# Designing a nanobody against a glutaredoxin family protein

The target is a glutaredoxin family protein from Mycobacteriales.

Target sequence: MPEITVYGRPGCGQCLATTQHLTRRGVPHAYVDVSADPAGVEVVTSLGYQALPVVVAGDVHWSGYRHTRLQRLAEIHATCPDLAVLEPAAIDYLAGDPDA

Starting nanobody, numbered sequentially along the chain: QVQLVESGGGSVQAGGSLRLSCAASGNTFHIKTMGWFRQGPGKEREGVASIRRSYGTTYYTDSVKGRFTISQDNAKNTIYLQMNSLKPEDTAMYFCAGIPLARPRELSGAHVLYWGRGTQVTVSS

This is the structural model for those sequences.
């Protein structure tokens, strides 16, 4: 079971960009098509999001294509595959959003 | 449809032990963490313990550390809560929860995706 899940739908350019970024970086992840999996909509809604993609990585989650977060996620995952035990500094690093 | 079914509740004297079970059925792919919450009379539901399904990482609320042990059997999609040295304060309805996040440090109910129906634990003095 991969630690990282991307929730998306067909025709979503940001969803494709997100999965392509992770694939290029060699980061294992699951992709859930919410149009084909109603439980995927329940997850996205329970996390408070109304737009796709949604990425879930351990205790950190976000929506949209976030290039810098994906880069940081790949760096962190290479050294700590169990994202549930990240140190607070690593969580802050991952959750920061300099793309703003 | 995901269903969470708890069992193993009952009445016990203070100092006694109980073991709760929660079996998950249906498509559990979206559940990353399973856990136990409890609700005492007139109180808010509070987190007790959680276990990360992939790596088995566990977390406990302070009031149960050293007395309760959460564990899992992934082949049966089941988690357990071994409750030792029970106190009257542990009396509550215990609920199994399925959570879409890996939650190693906080036992918040804010993002629970699935709840069980609960099993009663009563500890008499």
């Amino acid at each position: 079971m991969p630690e990282i899940t991307v929730y998306g739908r067909p025709g979503c350019g940001q969803c494709l960009a997100t999965t392509q970024h992770l694939t290029r970086r060699g980061v294992p992840h699951a992709y859930v098509d919410v149009s084909a999996d109603p439980a995927g909509v329940e997850v996205v809604t329970s996390l408070g999001y109304q737009a796709l993609p949604v990425v879930v990585a351990g205790d950190v989650h976000w929506s949209g294509y976030r290039h810098t977060r994906l880069q940081r996620l790949a760096e962190i995952h290479a050294t700590c595959p169990d994202l549930a035990v990240l140190e607070p500094a690593a969580i802050d690093y991952l959750a920061g959003d300099p793309d703003a | 449809q995901v269903q969470l079914v708890e069992s193993g509740g009952g009445s016990v004297q203070a100092g006694g032990s109980l073991r709760l079970s929660c079996a998950a059925s249906g498509n559990t792919f979206h559940i990353k963490t399973m856990g136990w919450f409890r609700q005492g009379p007139g109180k808010e539901r509070e987190g007790v313990a959680s276990i990360r399904r992939s790596y088995g990482t566990t977390y406990y609320t302070d009031s149960v550390k050293g007395r309760f042990t959460i564990s899992q059997d992934n082949a049966k999609n089941t988690i357990y809560l071994q409750m030792n040295s029970l106190k009257p304060e542990d009396t509550a309805m215990y609920f199994c929860a399925g959570i879409p996040l890996a939650r190693p440090r906080e036992l918040s109910g804010a993002h629970v995706l699935y709840w069980g129906r609960g099993t009663q634990v009563t500890v008499s003095s």

All structures here are computed models, and the effects on binding are predictions that no experiment has tested.

## Candidate 1

Problem: The starting nanobody is the first baseline. Its P104 rests on target A84, A110 has no stable contact, and H111 touches target L47 and hydrogen-bonds to the S46 backbone. Determine whether predicted binding rises after P104M/A110Q/H111W.

Solution: No, it falls. W111 lies against target L47 and H61, M104 only grazes D59, and Q110 stays free. Binder R103 gains a backbone hydrogen bond to target D59, which may not repay the lost A84 and S46 contacts.

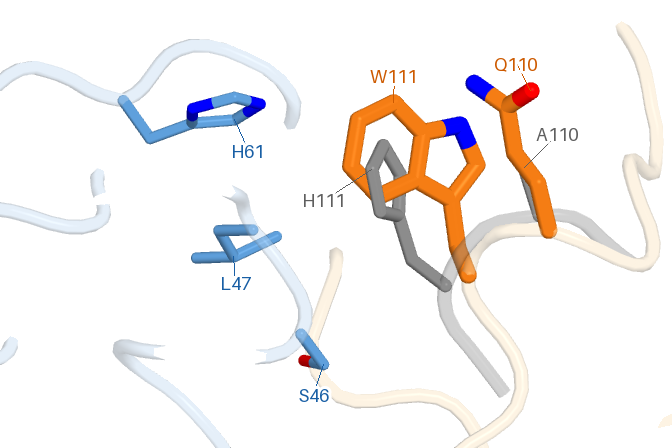
H111W and A110Q near target S46, L47 and H61, with old side chains gray, new ones orange and target residues blue. Dashes in these pictures mark polar contacts in a single prediction; some don't hold up in repeat predictions, and the text doesn't count them.

## Candidate 2

Problem: Binder Y55 touches target D82, while L101 sits against target L47 and H61. Is the nanobody predicted to bind better with Y55F/L101F?

Solution: No, worse. No reliable bound arrangement emerges. The missing hydroxyl at 55 or the bulkier ring at 101 could be responsible.

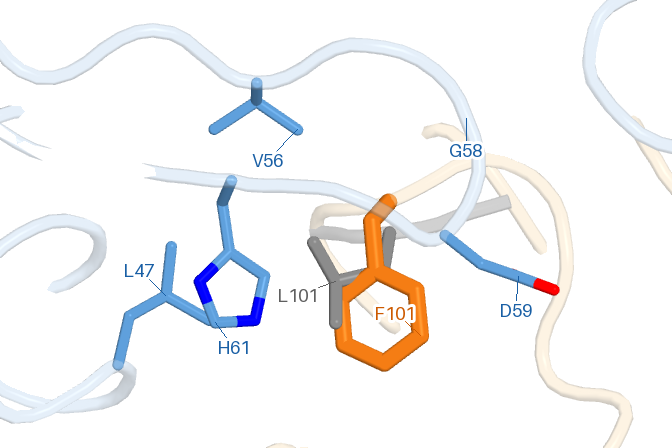
L101F among target L47, V56, G58, D59 and H61.

## Candidate 3

Problem: Binder R52 forms a salt bridge with target D82 and touches A84; L113 lies on target E42 and V43. True or false: R52P/L113Y would outperform the baseline in predicted binding.

Solution: False, it would underperform by a wide margin. Its placement is uncertain, but proline cannot keep the salt bridge and may distort CDR2, while tyrosine may crowd the target helix.

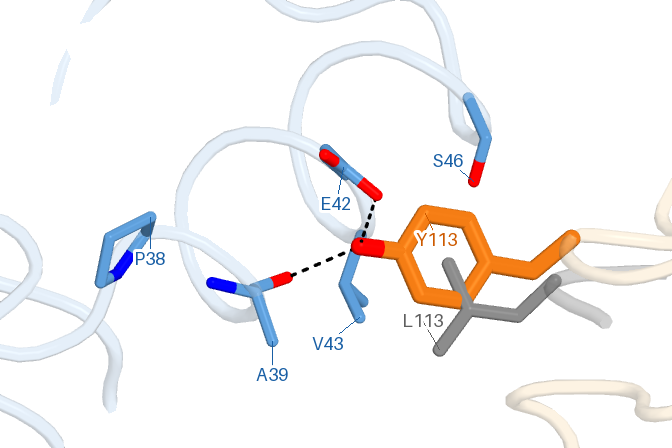
L113Y beside target A39, E42, V43 and S46.

## Candidate 4

Problem: Binder A110 has no regular partner, and L113 meets target E42 and V43. Determine whether predicted binding rises after A110P/L113F.

Solution: No, it falls sharply, and the complex cannot be modeled with confidence. An aromatic ring at 113 is again a suspect, although proline could also bend CDR3 unfavorably.

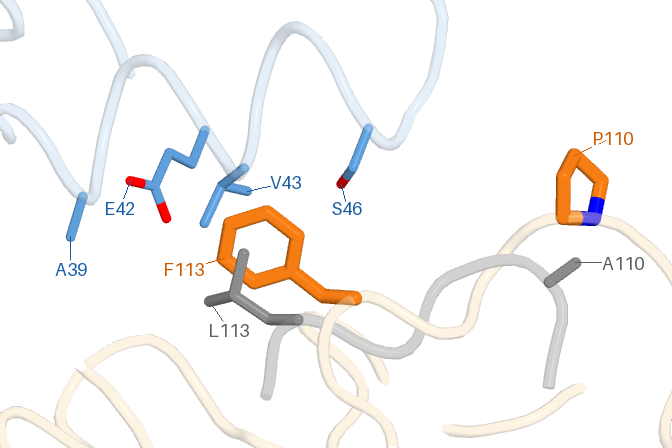
L113F and A110P near target A39, E42, V43 and S46.

## Candidate 5

Problem: Binder H30 hydrogen-bonds to target Y7 and D37 while nestling against V32, A39 and V43. Binder H111 contacts target S46 and L47. Is binding expected to improve with H30L/H111M?

Solution: No, it is expected to be far worse. The new contacts are unclear, but neither replacement can reproduce histidine's hydrogen bonds, which plausibly explains the loss.

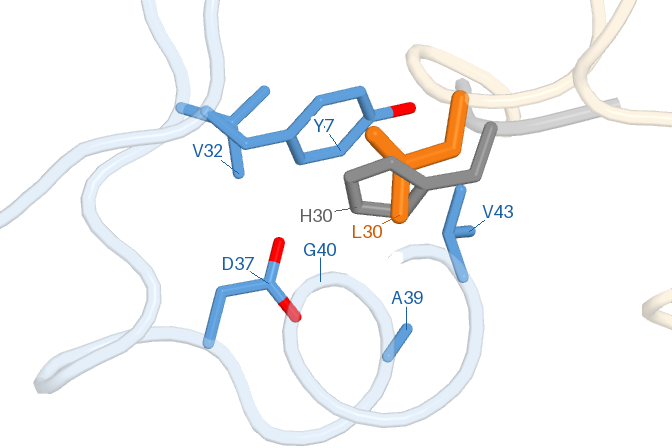
H30L among target Y7, V32, D37, A39 and V43.

## Candidate 6

Problem: Binder H30 bonds to target Y7 and D37, Y55 touches target D82, and H111 meets target S46 and L47. True or false: H30S/Y55I/H111N would beat the baseline in modeled binding.

Solution: False, it would do worse, with no dependable docking geometry. Serine is polar but may be too short to span histidine's partners; the accompanying changes leave the cause open.

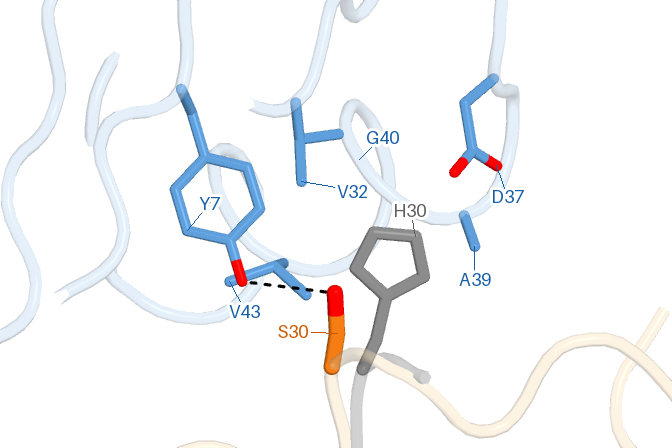
H30S with target Y7, V32, D37, A39 and V43.

## Candidate 7

Problem: Binder K32 brushes target M1 and T5. Binder A102 lies against target G58, their backbones joined by a hydrogen bond. Determine whether computed binding rises after K32Y/A102L.

Solution: No, it drops steeply, and the model finds no convincing fit. Backbone pairing needs a close approach that leucine might obstruct, though tyrosine at 32 may also interfere.

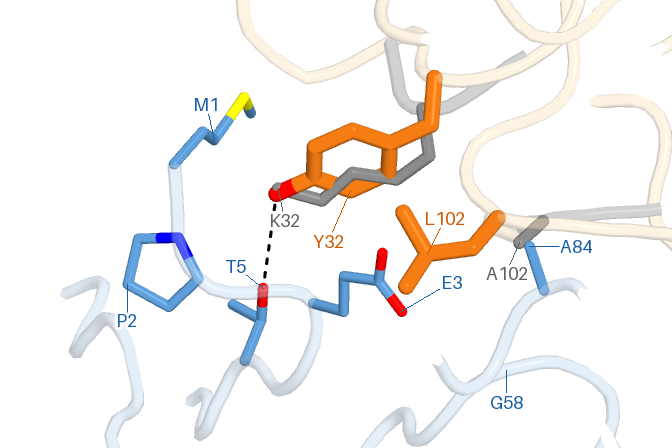
A102L and K32Y near target M1, T5, G58 and A84.

## Candidate 8

Problem: Binder L101 covers target L47 and H61, and L113 covers target E42 and V43. Does the nanobody bind better with L101R/L113N, according to the prediction?

Solution: No, much worse. The bound position is unresolved. Replacing both leucines with charged or polar groups probably sacrifices hydrophobic contact with target L47 and V43.

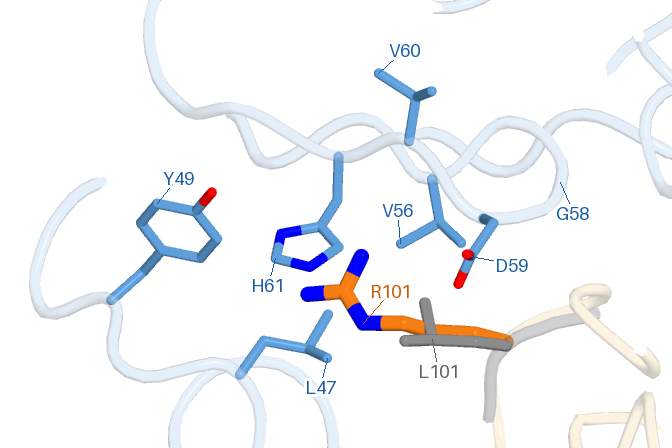
L101R, overlaid on the baseline's pose, near target L47, V56, D59 and H61.

## Candidate 9

Problem: Binder K32 skims target M1 and T5, I99 has no lasting contact, and A102 pairs with the target G58 backbone. True or false: K32Y/I99L/A102L is predicted to outperform the baseline.

Solution: False, it would fall far short, without a trustworthy bound model. Adding I99L does not rescue the pair from candidate 7, suggesting that at least one of those two larger side chains fits poorly.

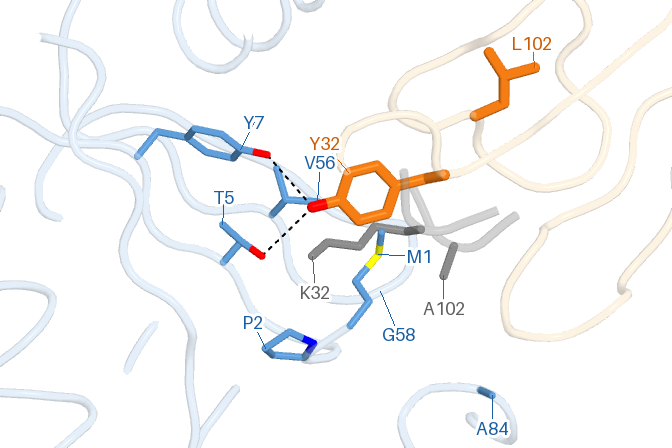
K32Y and A102L near target M1, T5, Y7 and G58.

## Candidate 10

Problem: Binder Y55 leans on target D82 and P100 on target V43, while R105 has no consistent partner. Determine whether predicted binding rises after Y55D/P100E/R105G.

Solution: No, it falls a long way. Contacts cannot be assigned reliably, but aspartate could repel target D82, and glutamate would bring a charge beside the nonpolar V43.

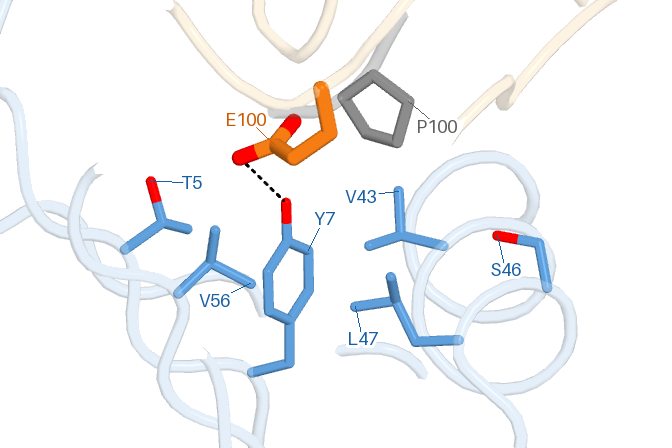
P100E among target T5, Y7, V43, L47 and V56.

## Candidate 11

Problem: Binder Y55 contacts target D82, and L113 rests on the target helix at E42 and V43. Is predicted binding better with Y55I/L113T?

Solution: Yes, far better, and this becomes the baseline. T113 keeps the helix contacts and hydrogen-bonds to target S46, while I55 only grazes D82. Binder N27 and H30 gain hydrogen bonds to target D37 and the G40 backbone, respectively; binder H111 releases S46 and L47. Threonine's methyl and hydroxyl seem to suit this partly polar helix face, though neither change is tested alone.

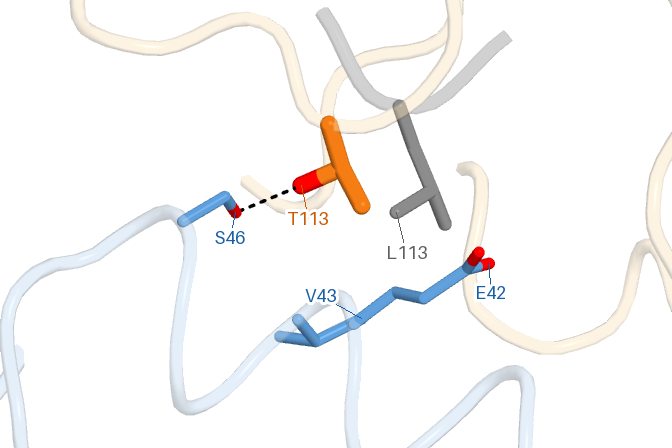
L113T beside target E42, V43 and S46.

## Candidate 12

Problem: Binder K32 now just reaches target T5, and I99 and G109 make no steady contact. True or false: K32R/I99T/G109T would surpass the baseline in predicted binding.

Solution: True, it would, and all three changes carry forward. R32 lies against target M1 and hydrogen-bonds to T5 and the P2 backbone. Binder F29 gains contact with target T5 and A30, while H30 loses its bond to G40. Arginine's branched array of hydrogen-bond donors is the likeliest help, but the threonines, still without partners, might act through loop shape.

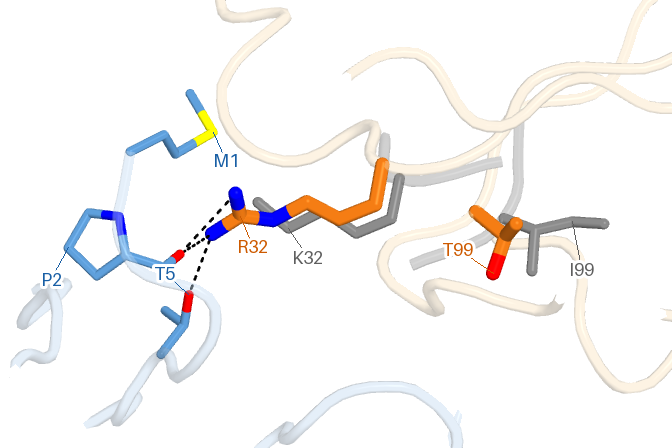
K32R and I99T with target M1, P2 and T5.

## Candidate 13

Problem: Binder N27 hydrogen-bonds to target D37, R32 engages target M1, P2 and T5, and A110 skims target S46. Determine whether modeled binding rises after N27R/R32V/A110L.

Solution: No, it falls heavily. R27 forms a salt bridge with target D37 and touches A39, L110 still skims S46, and CDR3 gains backbone hydrogen bonds to target D59. However, V32 has no partner, binder F29 loses target T5, and H30 loses target Y7. These CDR1 losses probably outweigh the gains.

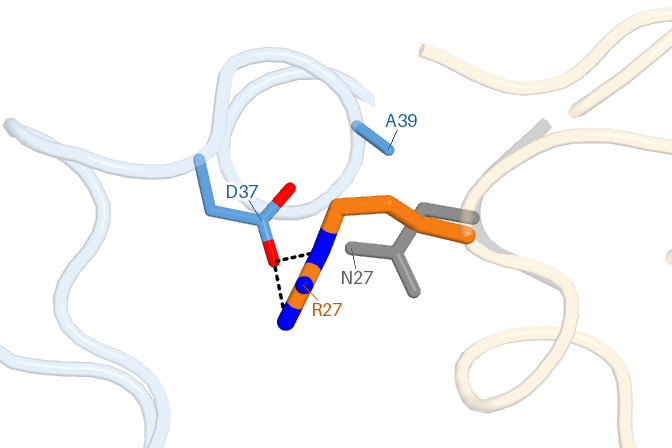
N27R beside target D37 and A39.

## Candidate 14

Problem: Binder I55 scarcely meets target D82. Binder Y114 touches target E42 and hydrogen-bonds to the A39 backbone. Is the nanobody expected to bind better with I55Y/Y114F?

Solution: Yes, better, making this the baseline. The restored Y55 settles on target D82, and F114 lies across target A39, E42 and V43. Binder H30, L101 and A102 lose contact with target G40, H61 and A84, respectively. Closer packing by either ring may more than offset these losses and the missing hydrogen bond.

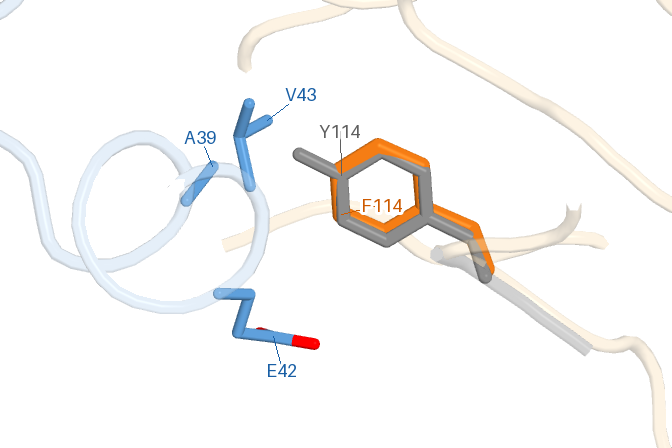
Y114F beside target A39, E42 and V43.

## Candidate 15

Problem: Neither S54 nor A110 of the binder holds a stable contact in this baseline. True or false: S54I/A110S would outperform it in computed binding.

Solution: False, the two would roughly tie, so the baseline stays. I54 reaches target M1, S110 brushes target S46, and binder L101 regains target H61. These added contacts apparently bring little net benefit.

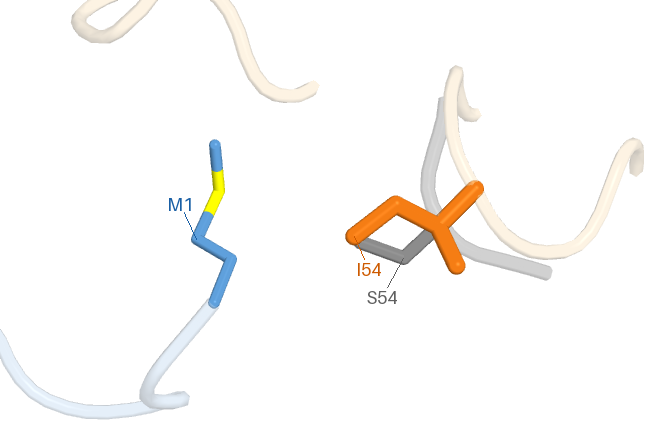
S54I next to target M1.

## Candidate 16

Problem: Binder F29 spreads over target M1, T5, A30 and V32, and P100 touches target V43. Determine whether predicted binding rises after F29S/P100V.

Solution: No, it falls greatly. S29 retains only a faint touch on target M1. V100 keeps target V43, but binder F114 loses A39 and V43. New bonds from binder R52 and Y55 to target E3 do not compensate. Removing the ring at 29 likely strips a hydrophobic anchor, and losing proline may loosen CDR3.

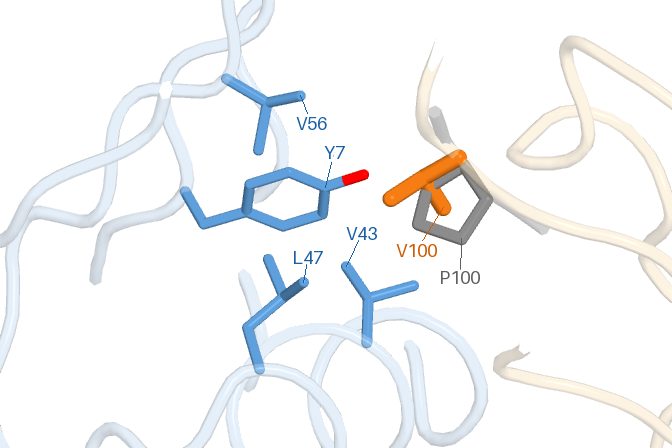
P100V among target Y7, V43, L47 and V56.

## Candidate 17

Problem: Binder H30 hydrogen-bonds to target Y7 and D37, L101 touches target L47, and T113 sits on the target helix, bonded to S46. Is modeled binding better with H30D/L101I/T113S?

Solution: No, far worse, and the nanobody's position becomes uncertain. Aspartate may repel target D37, while the reshaped side chain at 101 and the lost methyl at 113 could weaken packing.

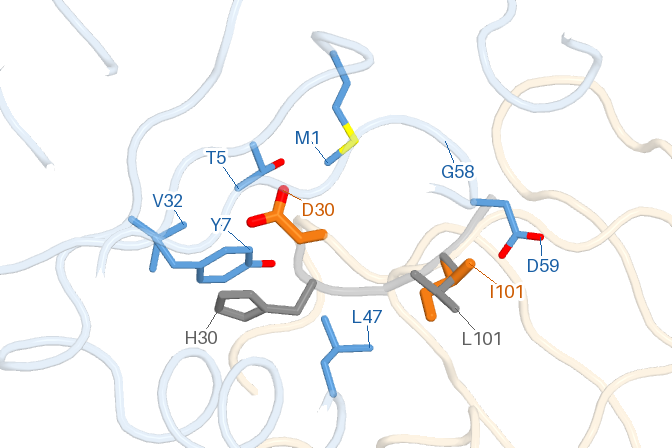
H30D and L101I, overlaid on the baseline's pose, near target Y7, V32, L47 and G58.

## Candidate 18

Problem: Binder Y55 rests on target D82, V112 grazes target S46, and F114 covers target A39, E42 and V43. True or false: Y55R/V112Q/F114H would beat the baseline in predicted binding.

Solution: False, it would trail far behind. With no credible complex to inspect, the cause is unclear. Histidine may cover the helix less well than phenylalanine, and any attraction between R55 and target D82 seems insufficient.

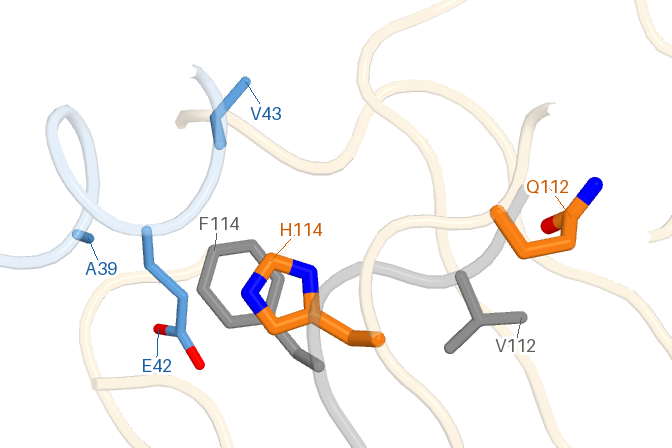
F114H and V112Q near target A39, E42 and V43.

## The final design and what the target favors

Candidate 14 is the best design, with far better predicted binding than the start. It carries K32R/I99T/G109T/L113T/Y114F, with position 55 back to tyrosine.

Final sequence: QVQLVESGGGSVQAGGSLRLSCAASGNTFHIRTMGWFRQGPGKEREGVASIRRSYGTTYYTDSVKGRFTISQDNAKNTIYLQMNSLKPEDTAMYFCAGTPLARPRELSTAHVTFWGRGTQVTVSS

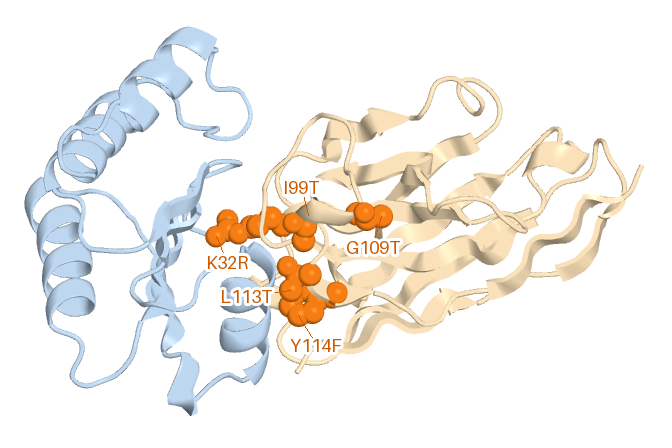
The whole final complex, with the target pale blue, the binder pale orange and side chains that differ from the start as orange spheres.

In CDR1, the predictions favor an aromatic F29 over target M1, T5, A30 and V32, supported by hydrogen-bonding side chains: N27 for target D37, H30 for Y7 and D37, and R32 for P2 and T5. In CDR2, they favor keeping the positive R52 and aromatic Y55 against target D82.

Along the target helix from A39 to L47, the preferred CDR3 combines nonpolar P100, L101 and F114 with a compact T113 that can hydrogen-bond to target S46. Beyond it, a small binder A102 pairs with the target G58 backbone, R103 forms a salt bridge with target D59, and P104 rests on target A84.

The predictions discourage bulk at binder 102, aromatic rings at 113, acidic residues at 30, 55 or 100, and giving up F29, H30, R32 or R52. Because every candidate combines changes, each of these position-specific preferences remains an inference.